# Tuning a minibinder against a STAS domain protein

The target is a STAS domain-containing protein from a Phycisphaerae bacterium.

Target sequence: MSMTAQATKACQLQQGLLKIRPSGPRLSDREASILASKVGSIMRERGKSVKRLELDLSEVYTMSITALGMCLEFERMAKERKVPLVLHDVSEPICEVLRLLRLDRLLGGTPKPRPWSIRRRRAA

Starting binder: DEEFRRFVEEAFDANVSAGDIGEAFREPKRRAEALANARYARDPFKPVAVDLLFSVEGDFTVLTLRIELQNAAGEVRVVEVPVKRPIQ

Predicted complex (target, then binder):
């Protein structure tokens, strides 16, 4: 199966929701490039029917530099069409990487447990 | 390899300093590919994938140059050169 066919399975547009779910644990330069190209194609061809972009990072614990660029490109595409981009289920390691690189604005729509402020880790 | 390690250290500092812009991420990737291709130019094992990868290991943020190498017989080797920085 080609990387393009794998990218097709990772991108699904249903009822206005464009869901993008990269394979993990490592989001490589190659997969990121292919996904960026595929999402770009979908947005050019059917962008008017896209109401929301959702990037599911639930399986991702390591990100290539190209994958970080992919996230910025998705943010740009979403802003151009005035639709939200939501990063879903971002692991704490990736949250820390985003903070380090001053890309934590991408977490603005991502639900993370607020238990940090209510000391959830002490209950563990 | 000292040359790889120095490159990764420079790439780490550059990416942290930039903090933005998709095109800024492409320059370190191209340089990483060029460095790997030069290093293995006369080796039977050739680079087939070159990645600069961010991760977290314990209290450290890590940038790793990962080079996947393959020879004519299809044998695969992986070379990884990590640089770690304490989480601030």
């Amino acid at each position: 199966m080609s990387m393009t066919a794998q990218a097709t399975k990772a991108c699904q547009l249903q009822q206005g929701l464009l869901k993008i779910r990269p394979s993990g644990p490592r989001l490589s330069d190659r997969e990121a490039s292919i996904l960026a190209s595929k999402v770009g194609s979908i947005m050019r061809e059917r962008g008017k029917s896209v109401k929301r972009l959702e990037l599911d990072l639930s399986e991702v614990y390591t990100m290539s530099i190209t994958a970080l660029g992919m996230c910025l490109e998705f943010e740009r595409m979403a802003k151009e069409r005035k639709v939200p981009l939501v990063l879903h289920d971002v692991s704490e390691p990736i949250c820390e990487v985003l903070r380090l690189l001053r890309l934590d604005r991408l977490l603005g729509g991502t639900p993370k447990p607020r238990p940090w402020s209510i000391r959830r880790r002490r209950a563990a | 390899d000292e040359e790889f390690r120095r490159f990764v250290e420079e790439a780490f500092d550059a990416n942290v300093s930039a903090g933005d812009i998709g095109e800024a991420f492409r320059e370190p990737k191209r340089r990483a590919e060029a460095l790997a291709n030069a290093r293995y130019a006369r080796d039977p094992f050739k680079p087939v994938a070159v990645d600069l990868l961010f991760s977290v290991e314990g209290d450290f943020t890590v940038l790793t140059l990962r080079i996947e190498l393959q020879n004519a017989a299809g044998e695969v080797r992986v070379v990884e050169v990590p640089v770690k920085r304490p989480i601030q």

The structures and binding effects described here, however plausible, are computed rather than measured.

## Mutant 1

Problem: Binder Gly19 grazes target Leu101 and Arg102. On the binder's first strand, Leu53 meets target Arg26, Thr62 and Ser64, and Ser55 meets target Thr62. Would you expect Gly19Arg, Leu53Phe and Ser55Gly to loosen the hold?

Solution: Yes, the predicted hold loosens, so the starting binder remains the parent sequence. Phe53 adds target Ser28 and Met63, but the binder's first helix loses target Leu100, perhaps outweighing that gain.

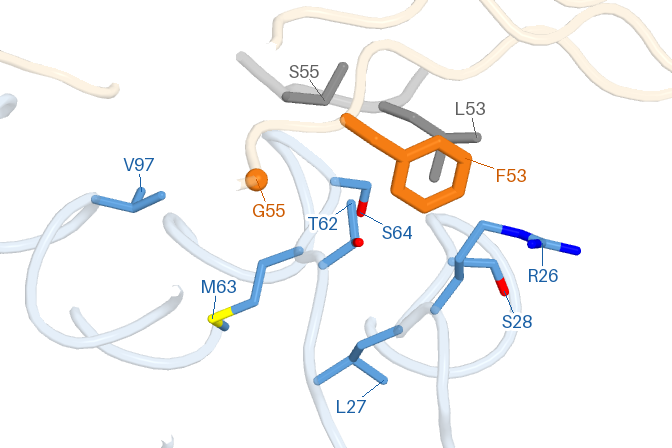
Leu53Phe and Ser55Gly near target Arg26 and Thr62, with old side chains gray, new ones orange and target residues blue. Throughout, dashed lines are the polar contacts of just the one model drawn; the text counts only contacts that most of the models share.

## Mutant 2

Problem: Binder Phe12, in the first helix, touches target Leu100; Phe25, in the second, covers target Ile65, Leu68, Gly69 and Leu72. True or false: Phe12Trp with Phe25Val would boost affinity.

Solution: True, predicted affinity rises, and both swaps are kept. Trp12 retains target Leu100, Val25 touches only target Ile65, and the binder's backbone gains hydrogen bonds to target Arg102. These may help, though neither swap earns credit alone.

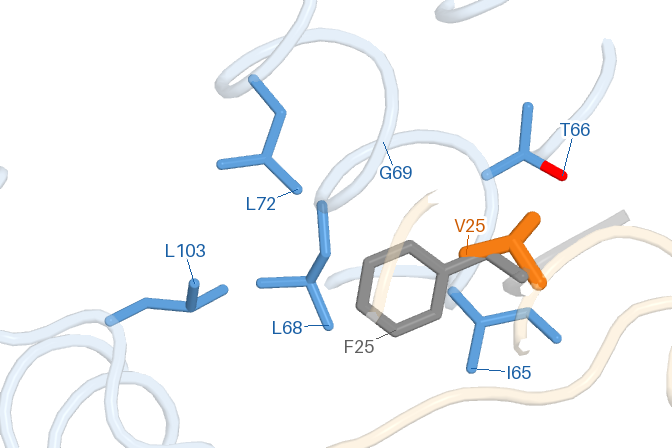
Phe25Val near target Ile65 and Leu68.

## Mutant 3

Problem: Binder Lys29, in the second helix, forms a salt bridge with target Asp29; loop residue Ile87 touches target Glu96. What happens with Lys29Arg and Ile87Leu?

Solution: Modelled binding weakens, and the parent sequence stays. Those contacts survive and Leu87 adds target Arg119, so the contacts leave the decline unexplained.

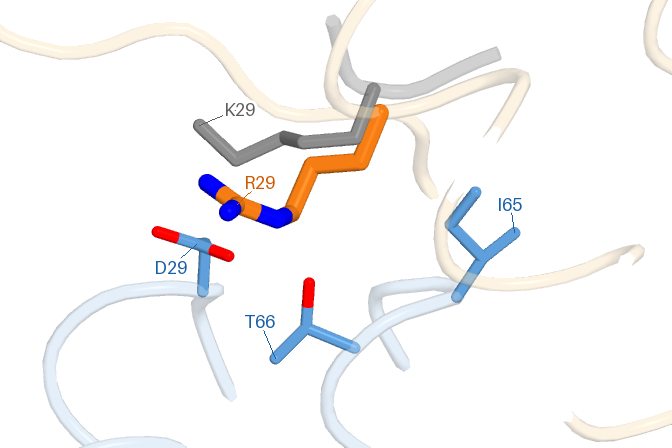
Lys29Arg near target Asp29.

## Mutant 4

Problem: Binder Phe54, on the first strand, pairs backbones with target Met63 and nestles among target Ile65, Leu68, Val97, Leu100 and Leu101. Assume Phe54Tyr is introduced. Is binding predicted to drop?

Solution: Yes, sharply, and the swap is discarded. No reliable bound arrangement emerges. Burying a hydroxyl among hydrophobic residues may be costly, at least in this parent sequence.

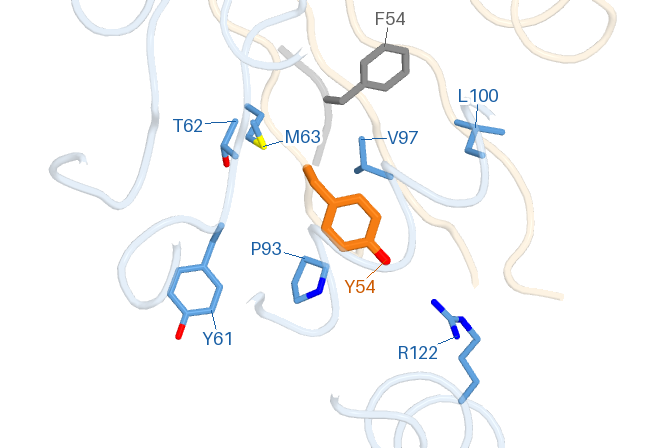
Phe54Tyr overlaid on the parent's pose, near target Met63, Val97 and Leu100.

## Mutant 5

Problem: Binder Pro28, in the second helix, only brushes target Ile65. Would Pro28Asn beat the parent sequence?

Solution: Most likely, yes: predicted binding improves, and the swap is kept. Asn28 makes equally little contact, so the benefit may come from relieving a helix of proline, which lacks a backbone hydrogen-bond donor.

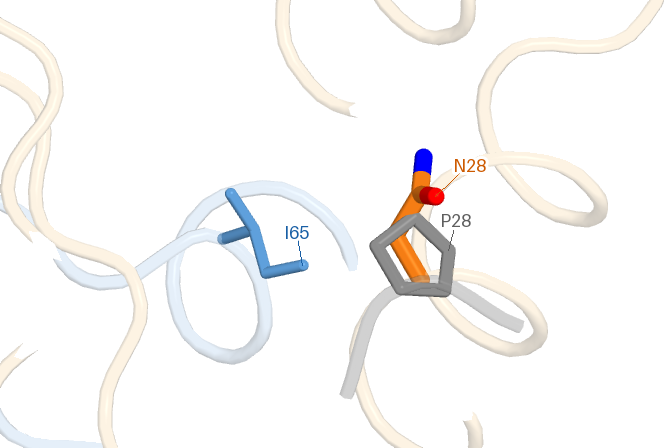
Pro28Asn near target Ile65.

## Mutant 6

Problem: Binder Arg5 has no lasting target contact, while Phe54 fills the hydrophobic patch around target Val97. Would you expect Arg5Asn with Phe54Tyr to loosen the hold?

Solution: No, the computed hold is about unchanged; neither swap is kept. Tyr54 reproduces phenylalanine's contacts, suggesting that tolerance for tyrosine depends on the rest of the binder.

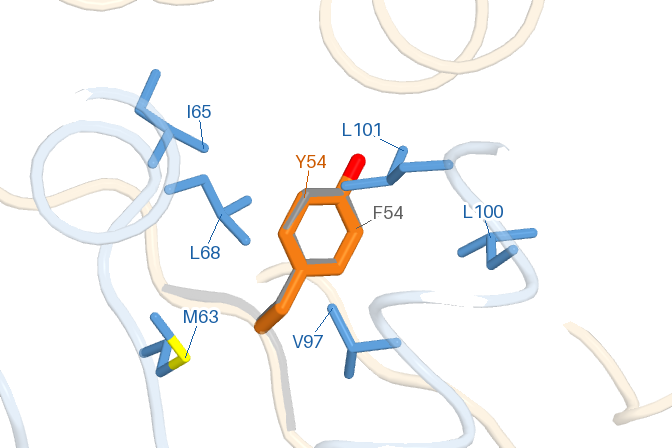
Phe54Tyr near target Leu68, Val97 and Leu101.

## Mutant 7

Problem: In the binder's second helix, Ile21 touches target Leu72 and Leu103, and Val25 touches target Ile65. True or false: Ile21Val with Val25Ile would boost affinity.

Solution: False; predicted affinity stays level, and the parent sequence stands. Val21 loses target Leu72 while Ile25 gains target Leu68, plausibly an even trade.

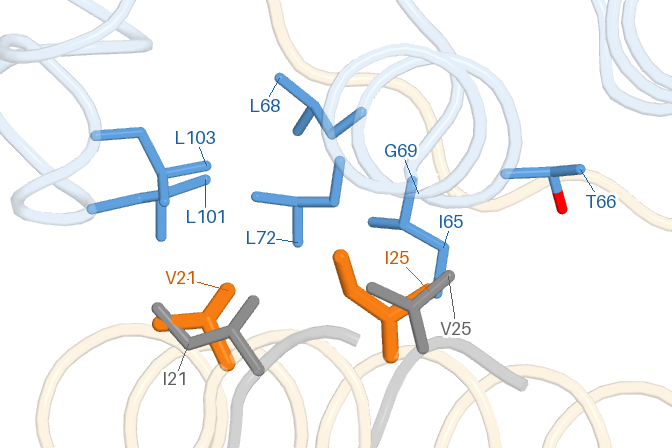
Val25Ile and Ile21Val near target Leu68, Leu72 and Leu103.

## Mutant 8

Problem: Binder Asp51 hydrogen-bonds to the backbone of target Asp29 despite their matching charges; binder Phe54 occupies the hydrophobic patch. What happens with Asp51Tyr and Phe54Thr?

Solution: Predicted binding gets much weaker, and both are dropped. The binder cannot be placed with confidence. Small, polar threonine probably underfills the patch, though losing aspartate may also matter.

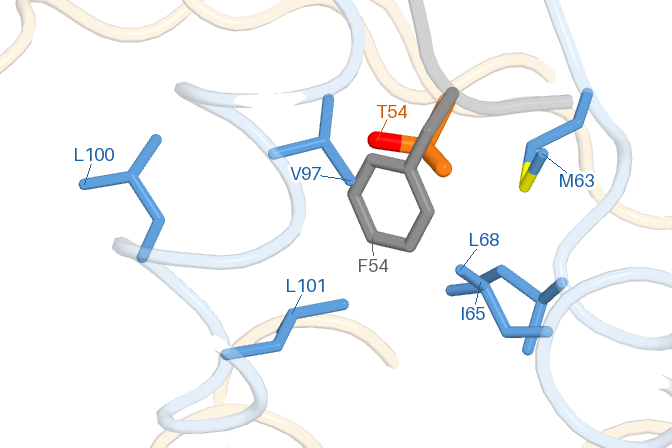
Phe54Thr near target Met63 and Val97.

## Mutant 9

Problem: Binder Ser17 grazes target Arg102, Val48's backbone hydrogen-bonds to target Arg30, and Phe54 spans the patch. Assume Ser17Phe, Val48Asp and Phe54Leu are introduced. Is binding predicted to drop?

Solution: Yes, steeply, so none is kept. Leu54 retains the backbone pairing but loses target Ile65, Leu68 and Leu100. Asp48 disengages, and Phe17 only skims target Leu101. Poorer filling of the patch probably contributes.

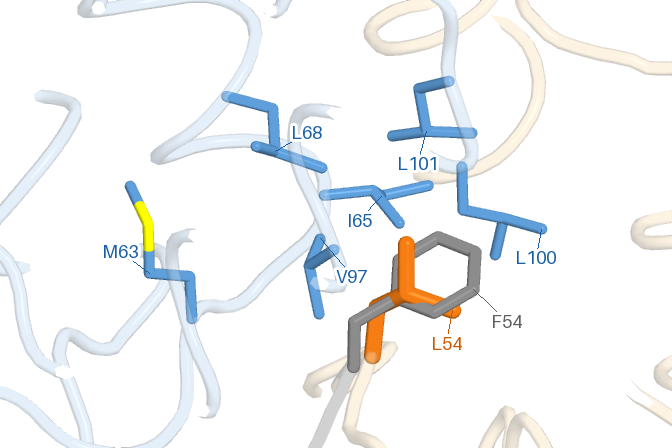
Phe54Leu near target Val97 and Leu101.

## Mutant 10

Problem: Binder Leu52 pairs backbones with target Ile65. On the binder's second strand, Thr61 touches target Leu100, and Arg66 lies against the similarly charged target Arg26. Would Leu52Gln, Thr61Ser and Arg66Tyr together beat the parent sequence?

Solution: Probably not; the mutant is predicted to fall far short and is discarded. The pairing survives and the charge repulsion goes, but the binder shifts. Its positions 16, 54 and 61 slip from target Leu100, a possible cause.

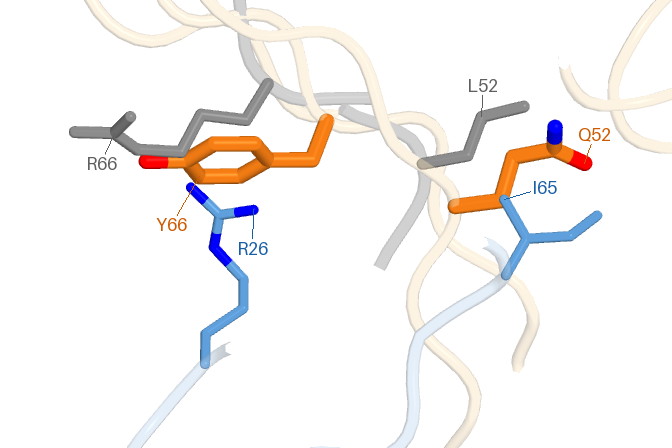
Leu52Gln and Arg66Tyr near target Ile65 and Arg26.

## Mutant 11

Problem: Binder Asn15, in the first helix, brushes target Ile65 and Leu101; binder Val25 touches target Ile65, and Phe54 fills the patch. Would you expect Asn15His, Val25Phe and Phe54Tyr to loosen the hold?

Solution: No, the modelled hold tightens, and all three enter the parent sequence. His15 settles against target Ile65, Phe25 adds target Leu68 and Leu103, and Tyr54 preserves the patch contacts. Fuller packing may explain the gain, but no swap is isolated.

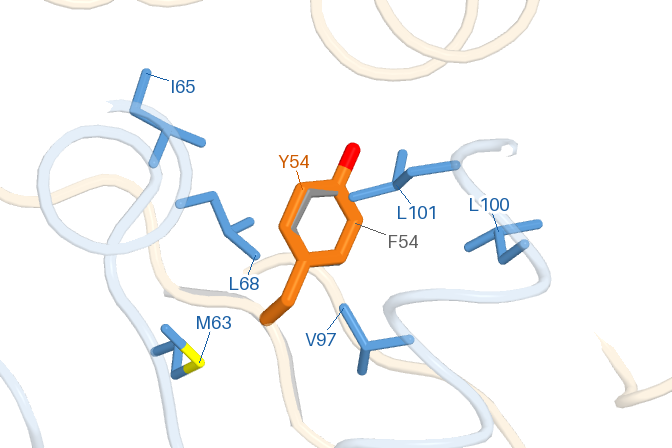
Phe54Tyr near target Ile65, Leu68 and Val97.

## Mutant 12

Problem: Binder Trp12 rests on target Leu100, and Ser55 on target Thr62. True or false: Trp12Phe with Ser55Gly would boost affinity.

Solution: False; computed affinity stays level, and neither is kept. Phe12 still reaches target Leu100, suggesting either ring serves, while reduced contact with target Thr62 appears tolerable.

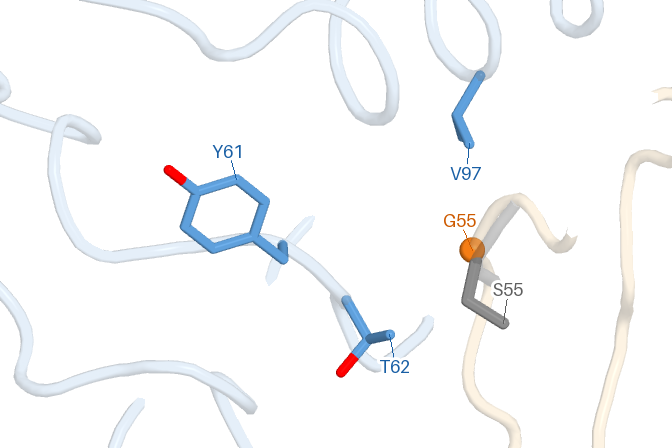
Ser55Gly near target Tyr61, Thr62 and Val97.

## Mutant 13

Problem: Binder Tyr54 sits in the hydrophobic patch, paired with target Met63. What happens if we go with Tyr54Arg?

Solution: Predicted binding becomes far weaker, so tyrosine stays. No convincing complex forms, probably because the patch offers nothing to offset a buried charge.

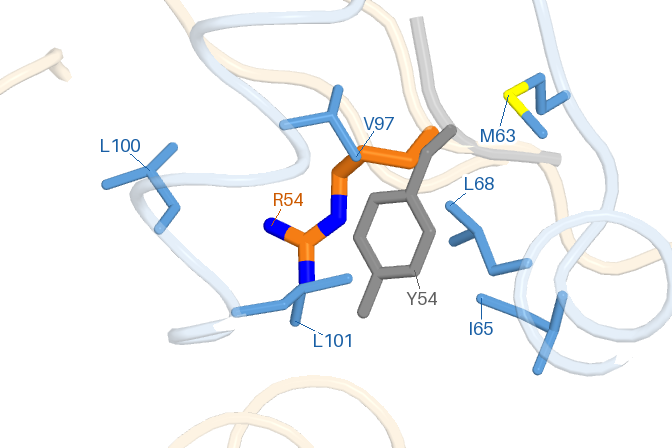
Tyr54Arg near target Leu68, Val97 and Leu101.

## Mutant 14

Problem: Binder Phe25 contacts target Ile65, Leu68 and Leu103; binder Ile87 contacts target Glu96. Assume Phe25His and Ile87Val are introduced. Is binding predicted to drop?

Solution: Yes, greatly, and both are rejected. Val87 keeps its contact. His25 hydrogen-bonds to target Ile65's backbone but leaves the leucines. A polar ring may suit this greasy surface poorly, though either swap could contribute.

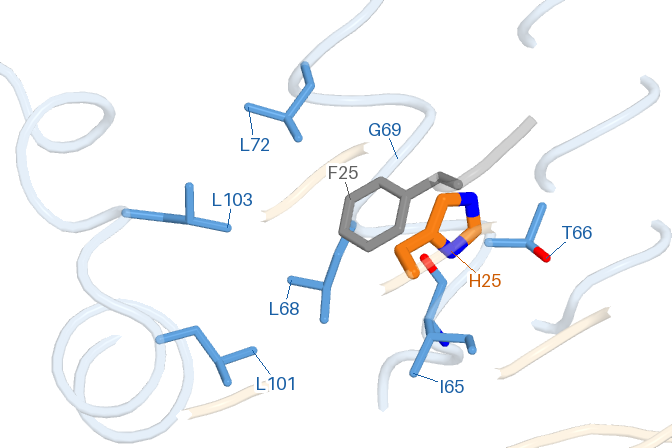
Phe25His near target Ile65, Thr66 and Gly69.

## Mutant 15

Problem: Binder Ile21 touches target Leu101 and Leu103, Asn28 grazes target Ile65, and Lys29 bridges to target Asp29. Would Ile21Phe, Asn28Val and Lys29Met together beat the parent sequence?

Solution: Probably not; predicted binding is far poorer, and none is kept. Without a trustworthy structure, crowding by Phe21 and loss of the salt bridge remain guesses.

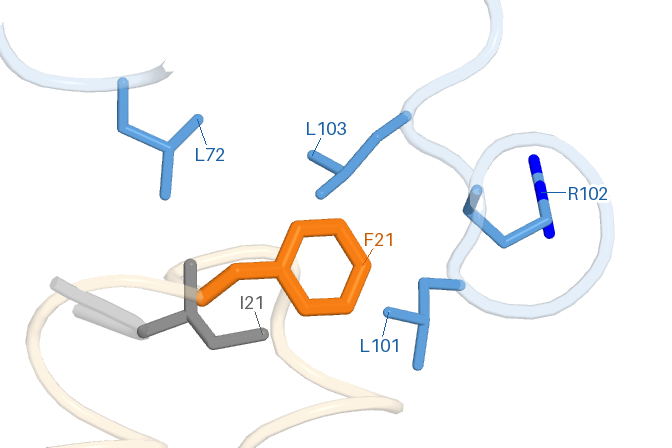
Ile21Phe near target Leu101 and Leu103.

## Mutant 16

Problem: Binder Phe25 lies against target Ile65, Leu68 and Leu103. Would you expect Phe25Leu to loosen the hold?

Solution: No, the predicted hold is about the same, and phenylalanine stays. Leu25 retains target Ile65 and Leu68, suggesting that hydrophobicity matters more here than a ring.

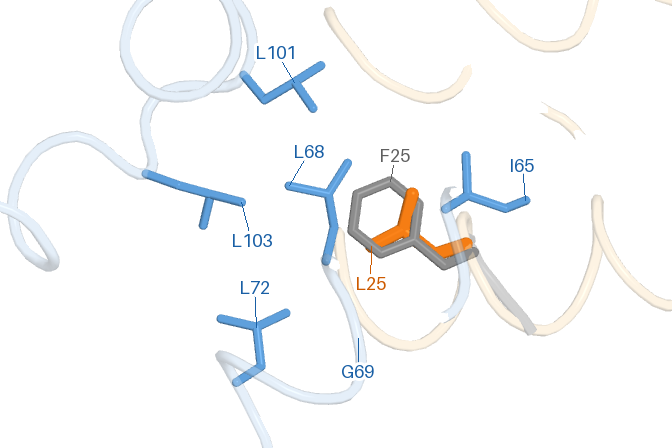
Phe25Leu near target Ile65 and Leu68.

## Mutant 17

Problem: Binder His15 touches target Ile65, while binder Ala34 makes no consistent contact. True or false: His15Leu with Ala34Glu would boost affinity.

Solution: False; modelled affinity stays level, and the parent sequence stands. Leu15 only grazes the target and Glu34 stays clear. Binder Phe25 gains target Gly69 and Leu101, perhaps compensating.

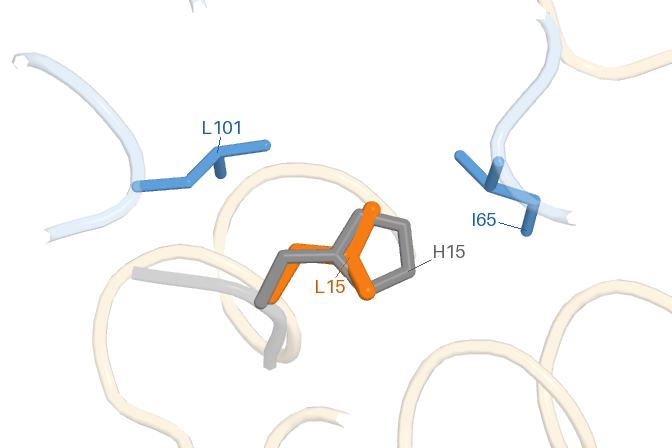
His15Leu near target Ile65 and Leu101.

## Mutant 18

Problem: Binder Trp12 and Val16 touch target Leu100, and Lys29 pairs with target Asp29. What happens with Trp12Glu, Val16Asp and Lys29His?

Solution: Very little; predicted binding is roughly unchanged, and none is kept. Their packing against target Leu100 fades, but new hydrogen bonds may compensate, from Asp16 to target Arg102 through the backbone and from His29 to target Asp29.

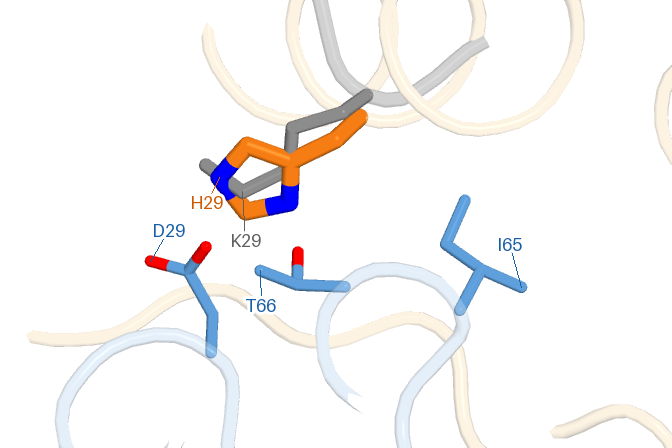
Lys29His near target Asp29 and Ile65.

## What this target wants

The best design is mutant 11, predicted to bind far better than the start, with a confidently modelled interface. It carries Phe12Trp, Asn15His, Pro28Asn and Phe54Tyr, with Phe25 restored.

Final binder: DEEFRRFVEEAWDAHVSAGDIGEAFRENKRRAEALANARYARDPFKPVAVDLLYSVEGDFTVLTLRIELQNAAGEVRVVEVPVKRPIQ

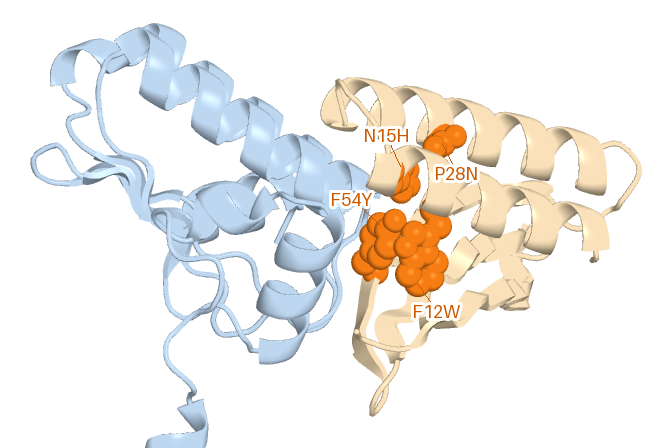
The final complex, with the target pale blue, the binder pale orange and side chains that differ from the start as orange spheres.

The predictions favor a binder strand whose positions 52 and 54 pair backbones with target Ile65 and Met63. Position 54 suits an aromatic ring that fills the hydrophobic patch: phenylalanine or, in some sequences, tyrosine. Arginine there fares badly, as do mutants containing threonine or leucine.

On the binder's second helix, they favor hydrophobic side chains at 21 and 25, asparagine over proline at 28, and a partner for target Asp29, such as lysine or histidine, at 29. Binder positions 12, 16 and 61 cover target Leu100, although 12 and 16 can tolerate change. Phe21, His25 and the combination of Gln52, Ser61 and Tyr66 are best avoided, bearing in mind that none of these binder swaps is assessed alone.